# Tuning a nanobody against a class IV adenylate cyclase

The starting design was a 123-residue nanobody modelled against a class IV adenylate cyclase from Thermoprotei. All structures and binding effects described here were computed, not measured. Residues are numbered sequentially along each chain, not by an antibody scheme.

Target sequence: MKEREIKFRLVGKESYMKLKEWLSKECSLKSEVLEIDDYFQHPCRDFGLTDEALRLRRDERKDQVKIYLTYKGPRETSYMKVREEINIELASSKWHDEMMKILLEKLGFKHIATIEKQRIEYDCKSYTASLDIVKDLGLFVEFELKPEANPSELFGDIEKILDQNVELELVEQTYLELLLSGIRN

Starting nanobody: QVQLQESGGGLVQAGGSLRLSCTASGRTDRVYEMGWFRQAPGKEREFVATVILSVDTTDYADSVKGRFTISRDNAKNTVYLQMNSLKPEDTAVYYCAASNAWVSNDENEFDYWGQGTQVTVSS

Backbone model:
């Protein structure tokens, strides 16, 4: 299944708080999660050159932990990120995510980065919005279109958000790319 | 459980400077935001400044912008409030606060509070 998303940096806490208020009114709260993402490099294929990613995600929620192993394929050129995603939910034991790291390392994968974020997810009819505080990187929002959804509602809503004096800067890089390049804001 | 200890309050003349410190101890691994609130006699407690620890993003009340600076020392789990160009209106008890949840300027969203430190600005 192809992921279709657009990412913005939020300029300052004020824009974050304004957007949070807007999303709370216009959308339905879906989840609040602490996400810890470990990224791994293939032993023989340079994912930086092929534009691929392998991620082990630990999502800590109020009453549960969910663990995912995710492959992301190369991005298609677009103002929205479009890429193949294969996502596998693992057993939610803390020991199983540690065992998965060991397994990947035994197979020759190398851990290259950890991205930690506080994420609030909103269900907004034709899209989901993820409001992120990403450690060492800044404040962001990601909008992801639901399968088969027309983007017109999303872009209309972005215009309304901008009219609230929410300062957004388009970000084409992934969080992993931002971390590895040392780009911060 | 998180414990907060303020220091650095006192008496200062208008136009002067003062630096407050707040050190967090205990279960600080889930403290995501720290900041300062103040309460003048007969008034409600009000937001002064915050910092989101994971991203170092700061925010200030309009009344203190350009005069106060919040900063932190990660190695010591300490936040500072540098208060310059102090005015008599800045006279208040200053409280350090910390949150283990979501980012806010609302005092009701902060889980942990210090005892407070008195700042008095004489004219």
């Amino acid at each position: 299944m192809k992921e279709r998303e657009i990412k913005f940096r939020l300029v300052g806490k004020e824009s974050y708080m304004k957007l949070k208020e807007w999303l709370s009114k216009e959308c339905s709260l879906k989840s609040e999660v602490l996400e810890i993402d470990d990224y791994f490099q293939h032993p023989c294929r340079d994912f930086g050159l092929t534009d691929e990613a392998l991620r082990l995600r630990r999502d800590e929620r109020k009453d549960q932990v969910k663990i995912y192993l995710t492959y992301k394929g190369p991005r298609e050129t677009s103002y929205m990120k479009v890429r193949e995603e294969i996502n596998i939910e693992l057993a939610s034991s803390k020991w199983h995510d540690e065992m998965m790291k060991i397994l990947l390392e035994k197979l020759g994968f190398k851990h290259i980065a950890t991205i930690e974020k506080q994420r609030i997810e909103y269900d907004c009819k034709s899209y989901t919005a993820s409001l992120d505080i990403v450690k060492d990187l800044g404040l962001f929002v990601e909008f992801e279109l639901k399968p088969e959804a027309n983007p017109s509602e999303l872009f209309g809503d972005i215009e309304k958000i901008l009219d609230q004096n929410v300062e957004l800067e388009l970000v084409e890089q992934t969080y992993l790319e931002l971390l590895l390049s040392g780009i911060r804001n | 459980q998180v414990q907060l200890q303020e220091s650095g309050g006192g008496l200062v003349q208008a136009g002067g400077s003062l630096r407050l410190s707040c050190t967090a101890s205990g279960r600080t691994d889930r403290v995501y935001e720290m900041g300062w609130f103040r309460q003048a006699p007969g008034k409600e407690r009000e937001f002064v400044a915050t910092v989101i620890l994971s991203v170092d993003t700061t925010d200030y009340a309009d009344s203190v912008k350009g005069r106060f600076t919040i900063s932190r020392d990660n190695a010591k789990n300490t936040v500072y409030l540098q208060m310059n160009s102090l005015k008599p209106e800045d006279t208040a008890v200053y409280y350090c606060a910390a949150s283990n949840a979501w980012v806010s300027n609302d005092e009701n969203e902060f889980d942990y509070w210090g005892q407070g430190t008195q700042v008095t600005v004489s004219s």

The nanobody sat across a helix and neighbouring strands of the target. The helix's Lys13 formed a salt bridge with binder Glu33, hydrogen-bonded to binder Thr50, Asn105 and the backbone of Ser104, and lay against binder Ile52, Thr57 and Asp59.

In CDR2, Ser54 and Val55 covered the target stretch from Ile133 to Gly138. In CDR3, Trp102 rested on target Glu32, Gln118 and Ile120, while Val103 met target Lys13, Tyr16 and Ile133. CDR1 added Tyr32 against target Gln118 and a salt bridge from Arg30 to target Glu60.

Each variant was made from, and compared with, the best design so far, called the parent.

## CDR2 and the surroundings of target Lys13

Relative to the parent, Ser54→Tyr + Asn105→Gly was predicted to make the interaction much weaker. Ser54 had fitted against target Lys135, its backbone hydrogen-bonded to that of target Asp136, and Asn105 had bonded to target Lys13. The variant had no reliable pose. A ring may have crowded the target loop, and glycine had no side chain to offer the lysine, but the two effects could not be separated.

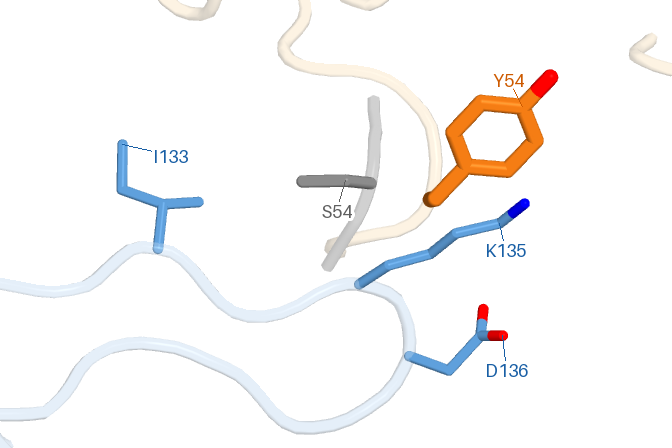
Ser54→Tyr near target Ile133, Lys135 and Asp136, with the old side chain gray, the new one orange and target residues blue. In every panel, a dashed line is a polar contact in that particular model; only those that persist from model to model count as bonds in the text.

The Val55→Asn + Asn105→Tyr variant's modelled engagement with the target faded sharply, and its placement became uncertain. Val55 had covered target Ile133 and Gly138, a nonpolar patch that would poorly repay an amide for shedding its water. Tyrosine also replaced a hydrogen-bond partner of target Lys13 with something far bulkier.

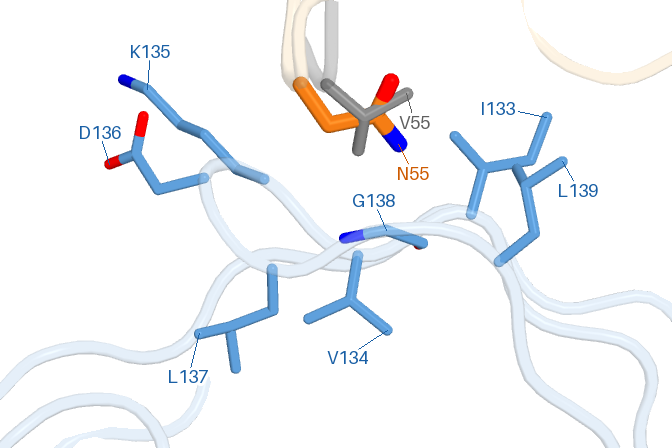
Val55→Asn beside target Ile133, Gly138 and Leu139.

With Asp56→Gly, the target was expected to be held about equally tightly, so the parent stayed. Neither residue made a lasting target contact, which may explain the indifference. Nearby, binder Ile52 traded target Lys13 for Ile133, which binder Val103 stopped touching.

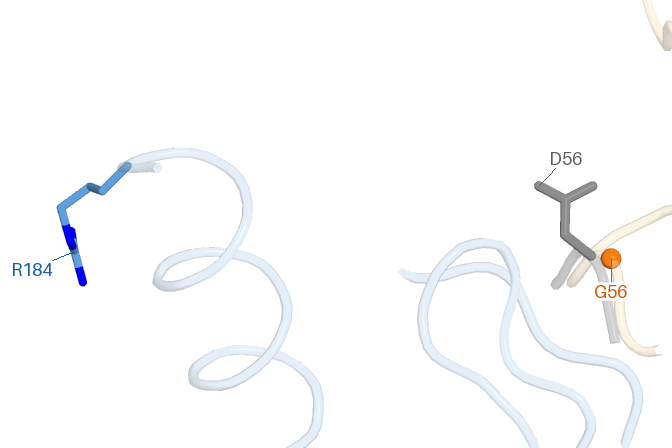
Asp56→Gly with target Arg184.

With Asp59→Trp, the complex seemed more tightly bound in the prediction, and this variant became the parent. Aspartate had lain against target Lys13 alone, whereas the broad indole also reached target Glu14. Covering more surface and removing a negative charge near that glutamate may have helped in this setting. Binder Asn105 also gained contact with target Met17, while Trp102 lost a hydrogen bond to target Glu32.

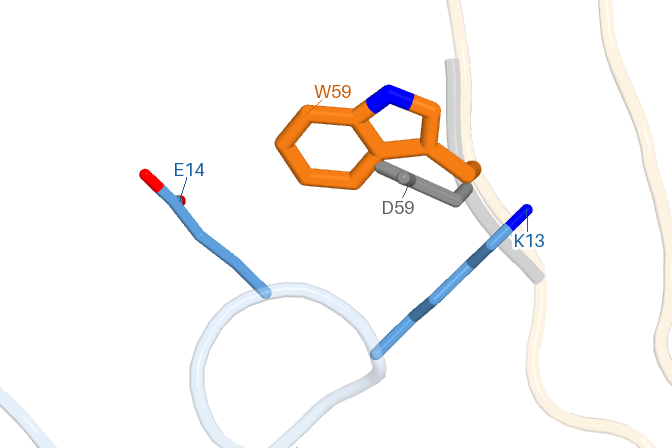
Asp59→Trp beside target Lys13 and Glu14.

## The packing surfaces of the binding loops

Carrying Ile52→Tyr + Trp102→Met, the binder was severely impaired in predicted binding and could not be placed with confidence. In the parent, Ile52 had rested on target Lys13 and Trp102 on target Gln118. Tyrosine may have needed too much room, or flexible methionine may have been a poor substitute for a flat, rigid ring.

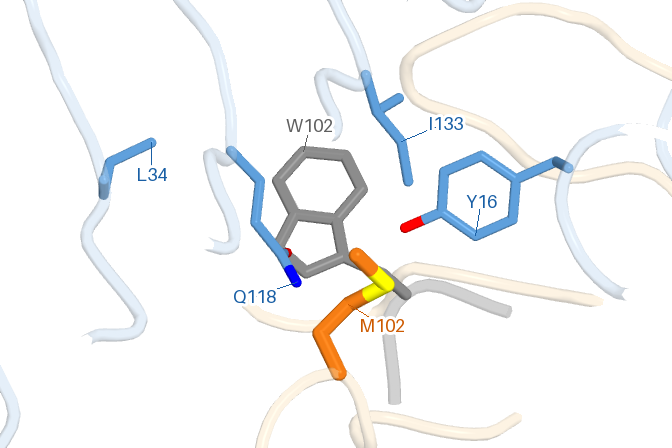
Trp102→Met, with the variant laid onto the earlier pose, near target Tyr16, Leu34, Gln118 and Ile133.

Val55→Met + Val103→Glu made the computed interaction far weaker, leaving no dependable pose. Val103 had nestled among target Lys13, Tyr16 and Met17, where a carboxylate would probably be costly to bury despite the nearby lysine. Methionine kept position 55 nonpolar, but was longer than the valine that had fitted target Ile133 and Gly138.

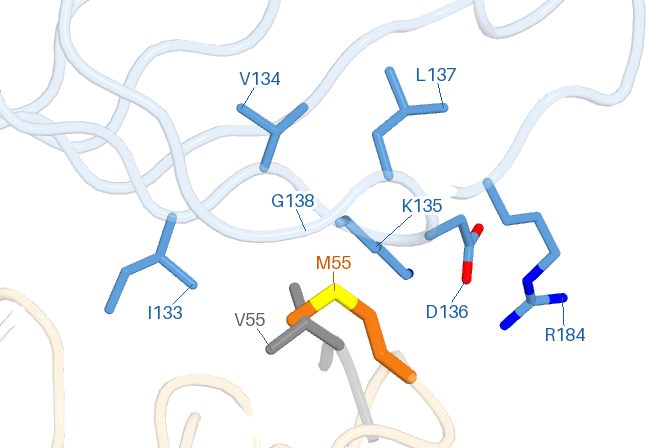
Val55→Met beside target Ile133, Lys135 and Gly138.

The Arg30→Tyr + Thr57→Trp variant likely lost much of its engagement, according to the prediction, and had no settled pose. Arg30 no longer contacted the target consistently in this parent, while Thr57 lay directly against target Lys13. That made crowding by tryptophan the more plausible cause, though it was not tested alone.

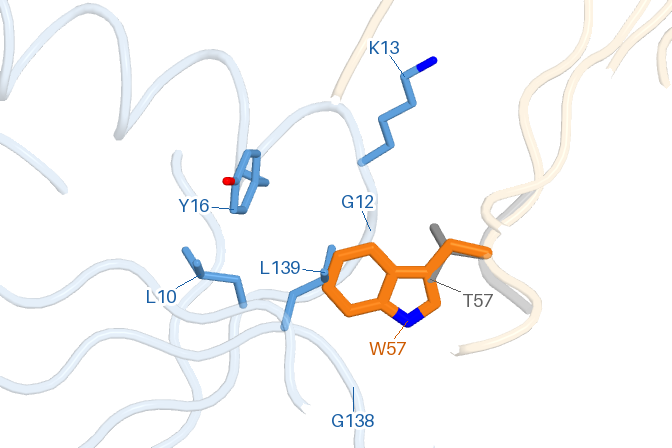
Thr57→Trp, with the variant laid onto the earlier pose, near target Gly12, Lys13, Tyr16 and Leu139.

Had Thr57→Tyr been adopted, the target would have been held more weakly, by the computed comparison. The ring left target Lys13 for Ile133, Gly138 and Leu139, and the nanobody shifted. Binder Ser54 moved from target Lys135 to Leu34 and Gln118, and Val55 reached target Lys117. These new contacts apparently did not make up for target Lys13 losing its salt bridge to binder Glu33 and its hydrogen bond to binder Thr50.

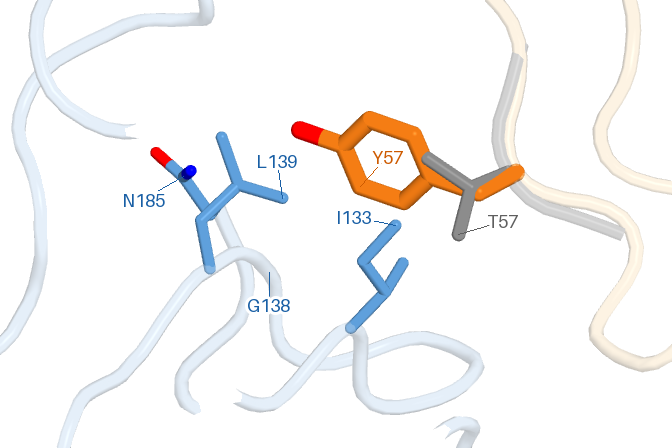
Thr57→Tyr, with the old binder laid onto the new pose, beside target Ile133, Gly138, Leu139 and Asn185.

## CDR1 and the tip of CDR2

With Glu33→Trp + Ser54→Lys, the modelled complex seemed far more loosely bound, and no clear pose emerged. Tryptophan removed the charge that had paired with target Lys13. Lysine put a long, positive side chain where a small serine had met target Lys135. Either could have been damaging.

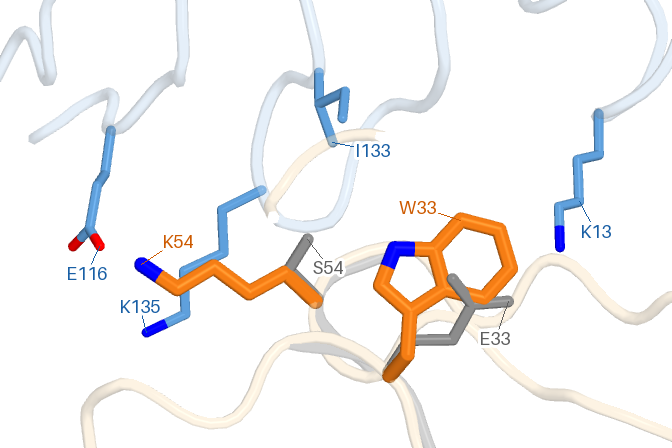
Glu33→Trp + Ser54→Lys, with the variant laid onto the earlier pose, near target Lys13, Glu116, Ile133 and Lys135.

Carrying Val55→His + Ser104→Thr, the binder was greatly impaired in predicted binding and lacked a trustworthy pose. Ser104 had bonded to target Lys13 through its backbone, which threonine could in principle still do. Histidine was the more drastic change, bringing a polar ring to valine's place on target Ile133 and Gly138.

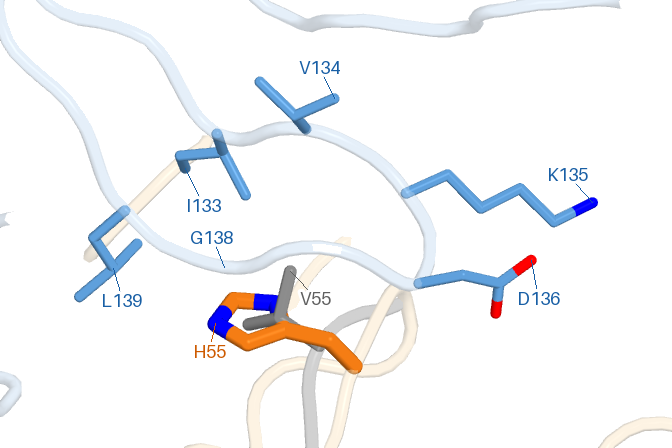
Val55→His beside target Ile133, Asp136 and Gly138.

Relative to the parent, Arg30→Tyr + Val55→Arg was predicted to weaken the interaction greatly, and the pose was unresolved. Arg30 had no stable contact to lose, whereas arginine at 55 brought length and charge to target Ile133 and Gly138. The asparagine, methionine, histidine and arginine variants together suggested a preference for compact, nonpolar valine, although each carried a second change.

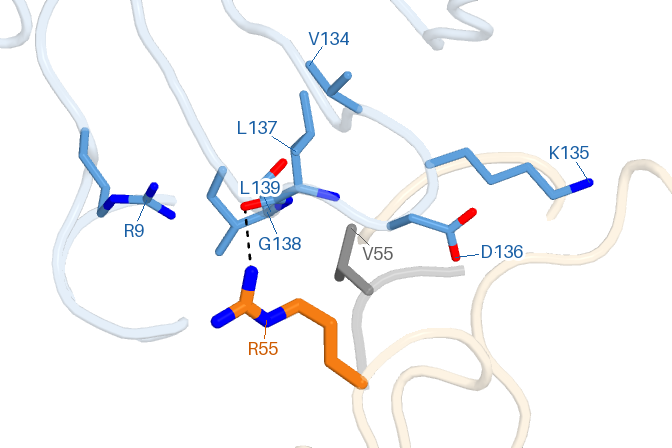
Val55→Arg near target Arg9, Asp136, Gly138 and Leu139.

## CDR3 and the residues flanking the target helix

The Asn100→Thr + Ser104→Thr variant's predicted engagement intensified, and it became the parent. Thr104 kept the backbone hydrogen bond to target Lys13 and added one from its side chain, perhaps because branching helped orient the hydroxyl. Binder Thr57 also gained contact with target Leu139. Position 100 had no steady contact before or after, but could have influenced the loop's shape, so the credit belonged to the pair.

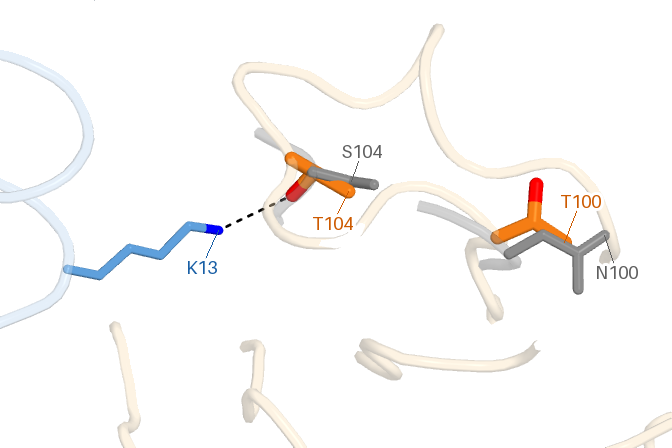
Asn100→Thr + Ser104→Thr with target Lys13.

With Tyr32→Trp + Thr57→Asn, the target was expected to be held much more weakly. Trp32 kept target Gln118 and reached Leu34. Asn57 hydrogen-bonded to the backbone of target Lys13 but gave up threonine's packing on target Gly12, Lys13 and Leu139, and Thr104 lost its side-chain bond. New polar links appeared from binder Arg30, Ala101 and Asn105 to target Glu60, Gln118 and Lys13 respectively, suggesting that extra bonds could not replace a close fit.

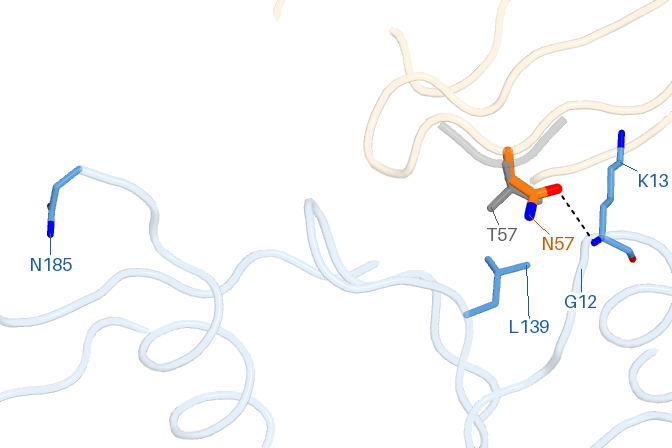
Thr57→Asn beside target Gly12, Lys13, Leu139 and Asn185.

With Val103→Thr + Thr104→Ile, the computed complex seemed much looser and had no convincing pose. The changes swapped polar and nonpolar character at adjacent positions. A hydroxyl entered valine's largely hydrophobic niche among target Lys13, Tyr16, Met17 and Ile133, while the hydroxyl that had bonded to target Lys13 disappeared. Both may have been poor matches.

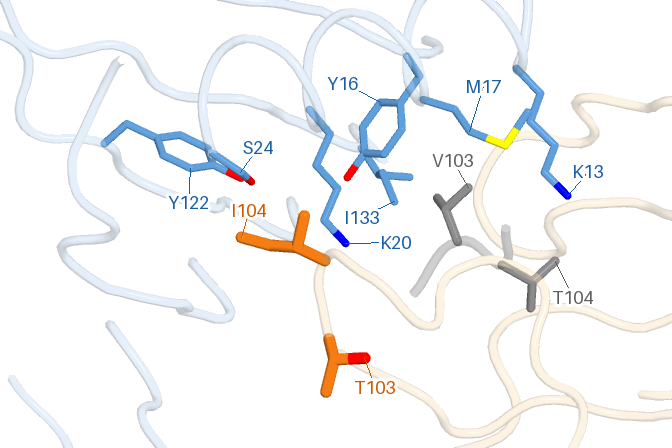
Val103→Thr + Thr104→Ile, with the variant laid onto the earlier pose, near target Lys13, Tyr16, Met17 and Ile133.

## The edges of the binding loops

Carrying Thr50→Leu + Ser54→Arg, the binder was heavily impaired in modelled binding, with its position left in doubt. Thr50 only grazed target Lys13 in this parent, but leucine ruled out a side-chain hydrogen bond there. Arginine, like tyrosine and lysine before it, may have been too large for serine's close approach to target Lys135 and Asp136.

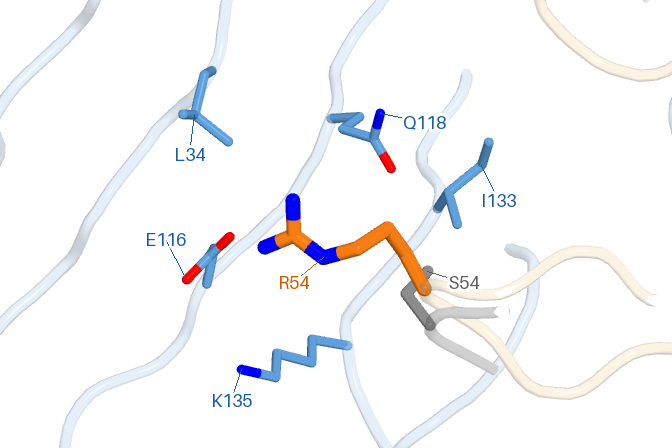
Ser54→Arg, with the variant laid onto the earlier pose, near target Glu116, Gln118, Ile133 and Lys135.

Asp56→Gly + Trp59→Asp made the predicted interaction stronger, and this variant became the parent. Gly56 just brushed target Asn185, the restored Asp59 kept target Lys13 but lost Glu14, and Thr104 lost its side-chain hydrogen bond. These contacts did not explain the gain. Glycine had earlier been neutral and tryptophan favorable, so their effects appeared to depend on the surrounding sequence.

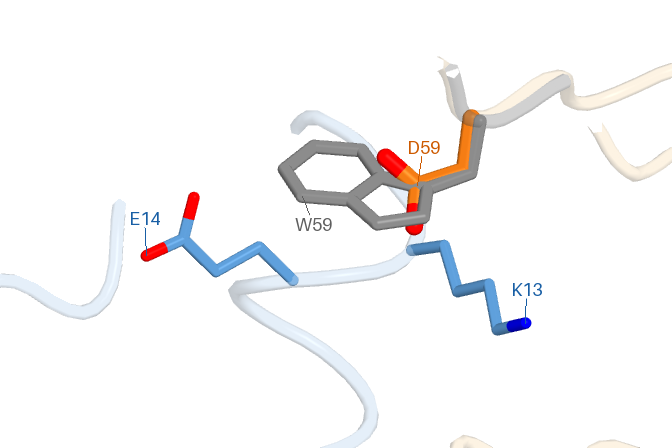
Trp59→Asp beside target Lys13 and Glu14.

The Ala101→Ile variant's computed engagement faded steeply. Neither residue steadily touched the target, so the effect was probably indirect, with the branched side chain disturbing CDR3. Binder Trp102 lost contact with target Arg119, and Val103 and Asn105 both left target Met17. Hydrogen bonds gained from Trp102 to target Glu32 and from Asn105 to target Lys13 apparently did not compensate.

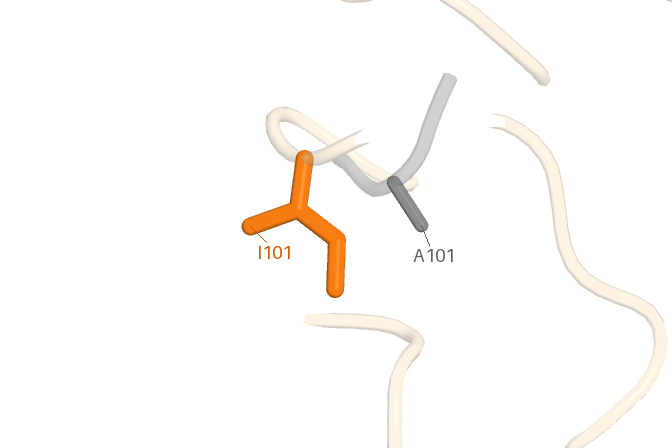
Ala101→Ile, with no target residue close enough to be drawn.

Had Tyr32→Arg + Thr50→Ser been adopted, the target would have been held far more weakly in the prediction. Arg32 still lay on target Gln118 and Ser50 still hydrogen-bonded to target Lys13, while binder Asn105 exchanged packing on target Met17 for a bond to Lys13. So small a rearrangement did not account for the size of the loss.

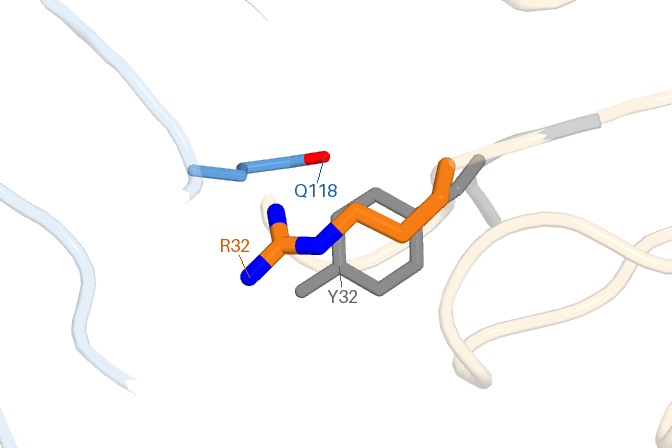
Tyr32→Arg beside target Gln118.

## What the target wants from a binder

The best design carried Asp56→Gly + Asn100→Thr + Ser104→Thr, with position 59 back at its original aspartate. It had a confidently modelled interface and was predicted to bind far better than the start.

Final nanobody: QVQLQESGGGLVQAGGSLRLSCTASGRTDRVYEMGWFRQAPGKEREFVATVILSVGTTDYADSVKGRFTISRDNAKNTVYLQMNSLKPEDTAVYYCAASTAWVTNDENEFDYWGQGTQVTVSS

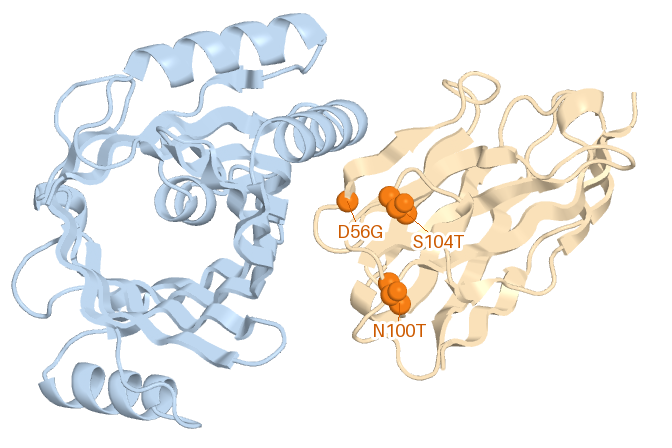
The whole final complex, with the target pale blue, the binder pale orange and side chains that differ from the start as orange spheres.

The predictions favored surrounding target Lys13 with an acidic partner at binder position 33, a hydroxyl from Thr50 and a backbone hydrogen bond from Thr104. Compact Thr57 fitted against target Gly12, Lys13 and Leu139 and hydrogen-bonded to target Asn185. Position 59 accepted either aspartate or tryptophan, depending on context.

They also favored close nonpolar packing, with binder Val55 on target Ile133 and Gly138, Ile52 on target Leu139, and Val103 among target Tyr16, Met17 and Ile133, supported by Asn105 on target Met17. The aromatic rings of binder Tyr32 and Trp102 covered the strand surface around target Gln118, and small Ser54 met the backbone of target Asp136.

The predictions argued against bulk at binder positions 54, 57 and 101, against polar or longer replacements for the two valines, and against trading packing for extra hydrogen bonds. Most of that evidence came from paired changes, and only Thr57→Tyr and Ala101→Ile were shown to lower predicted binding on their own.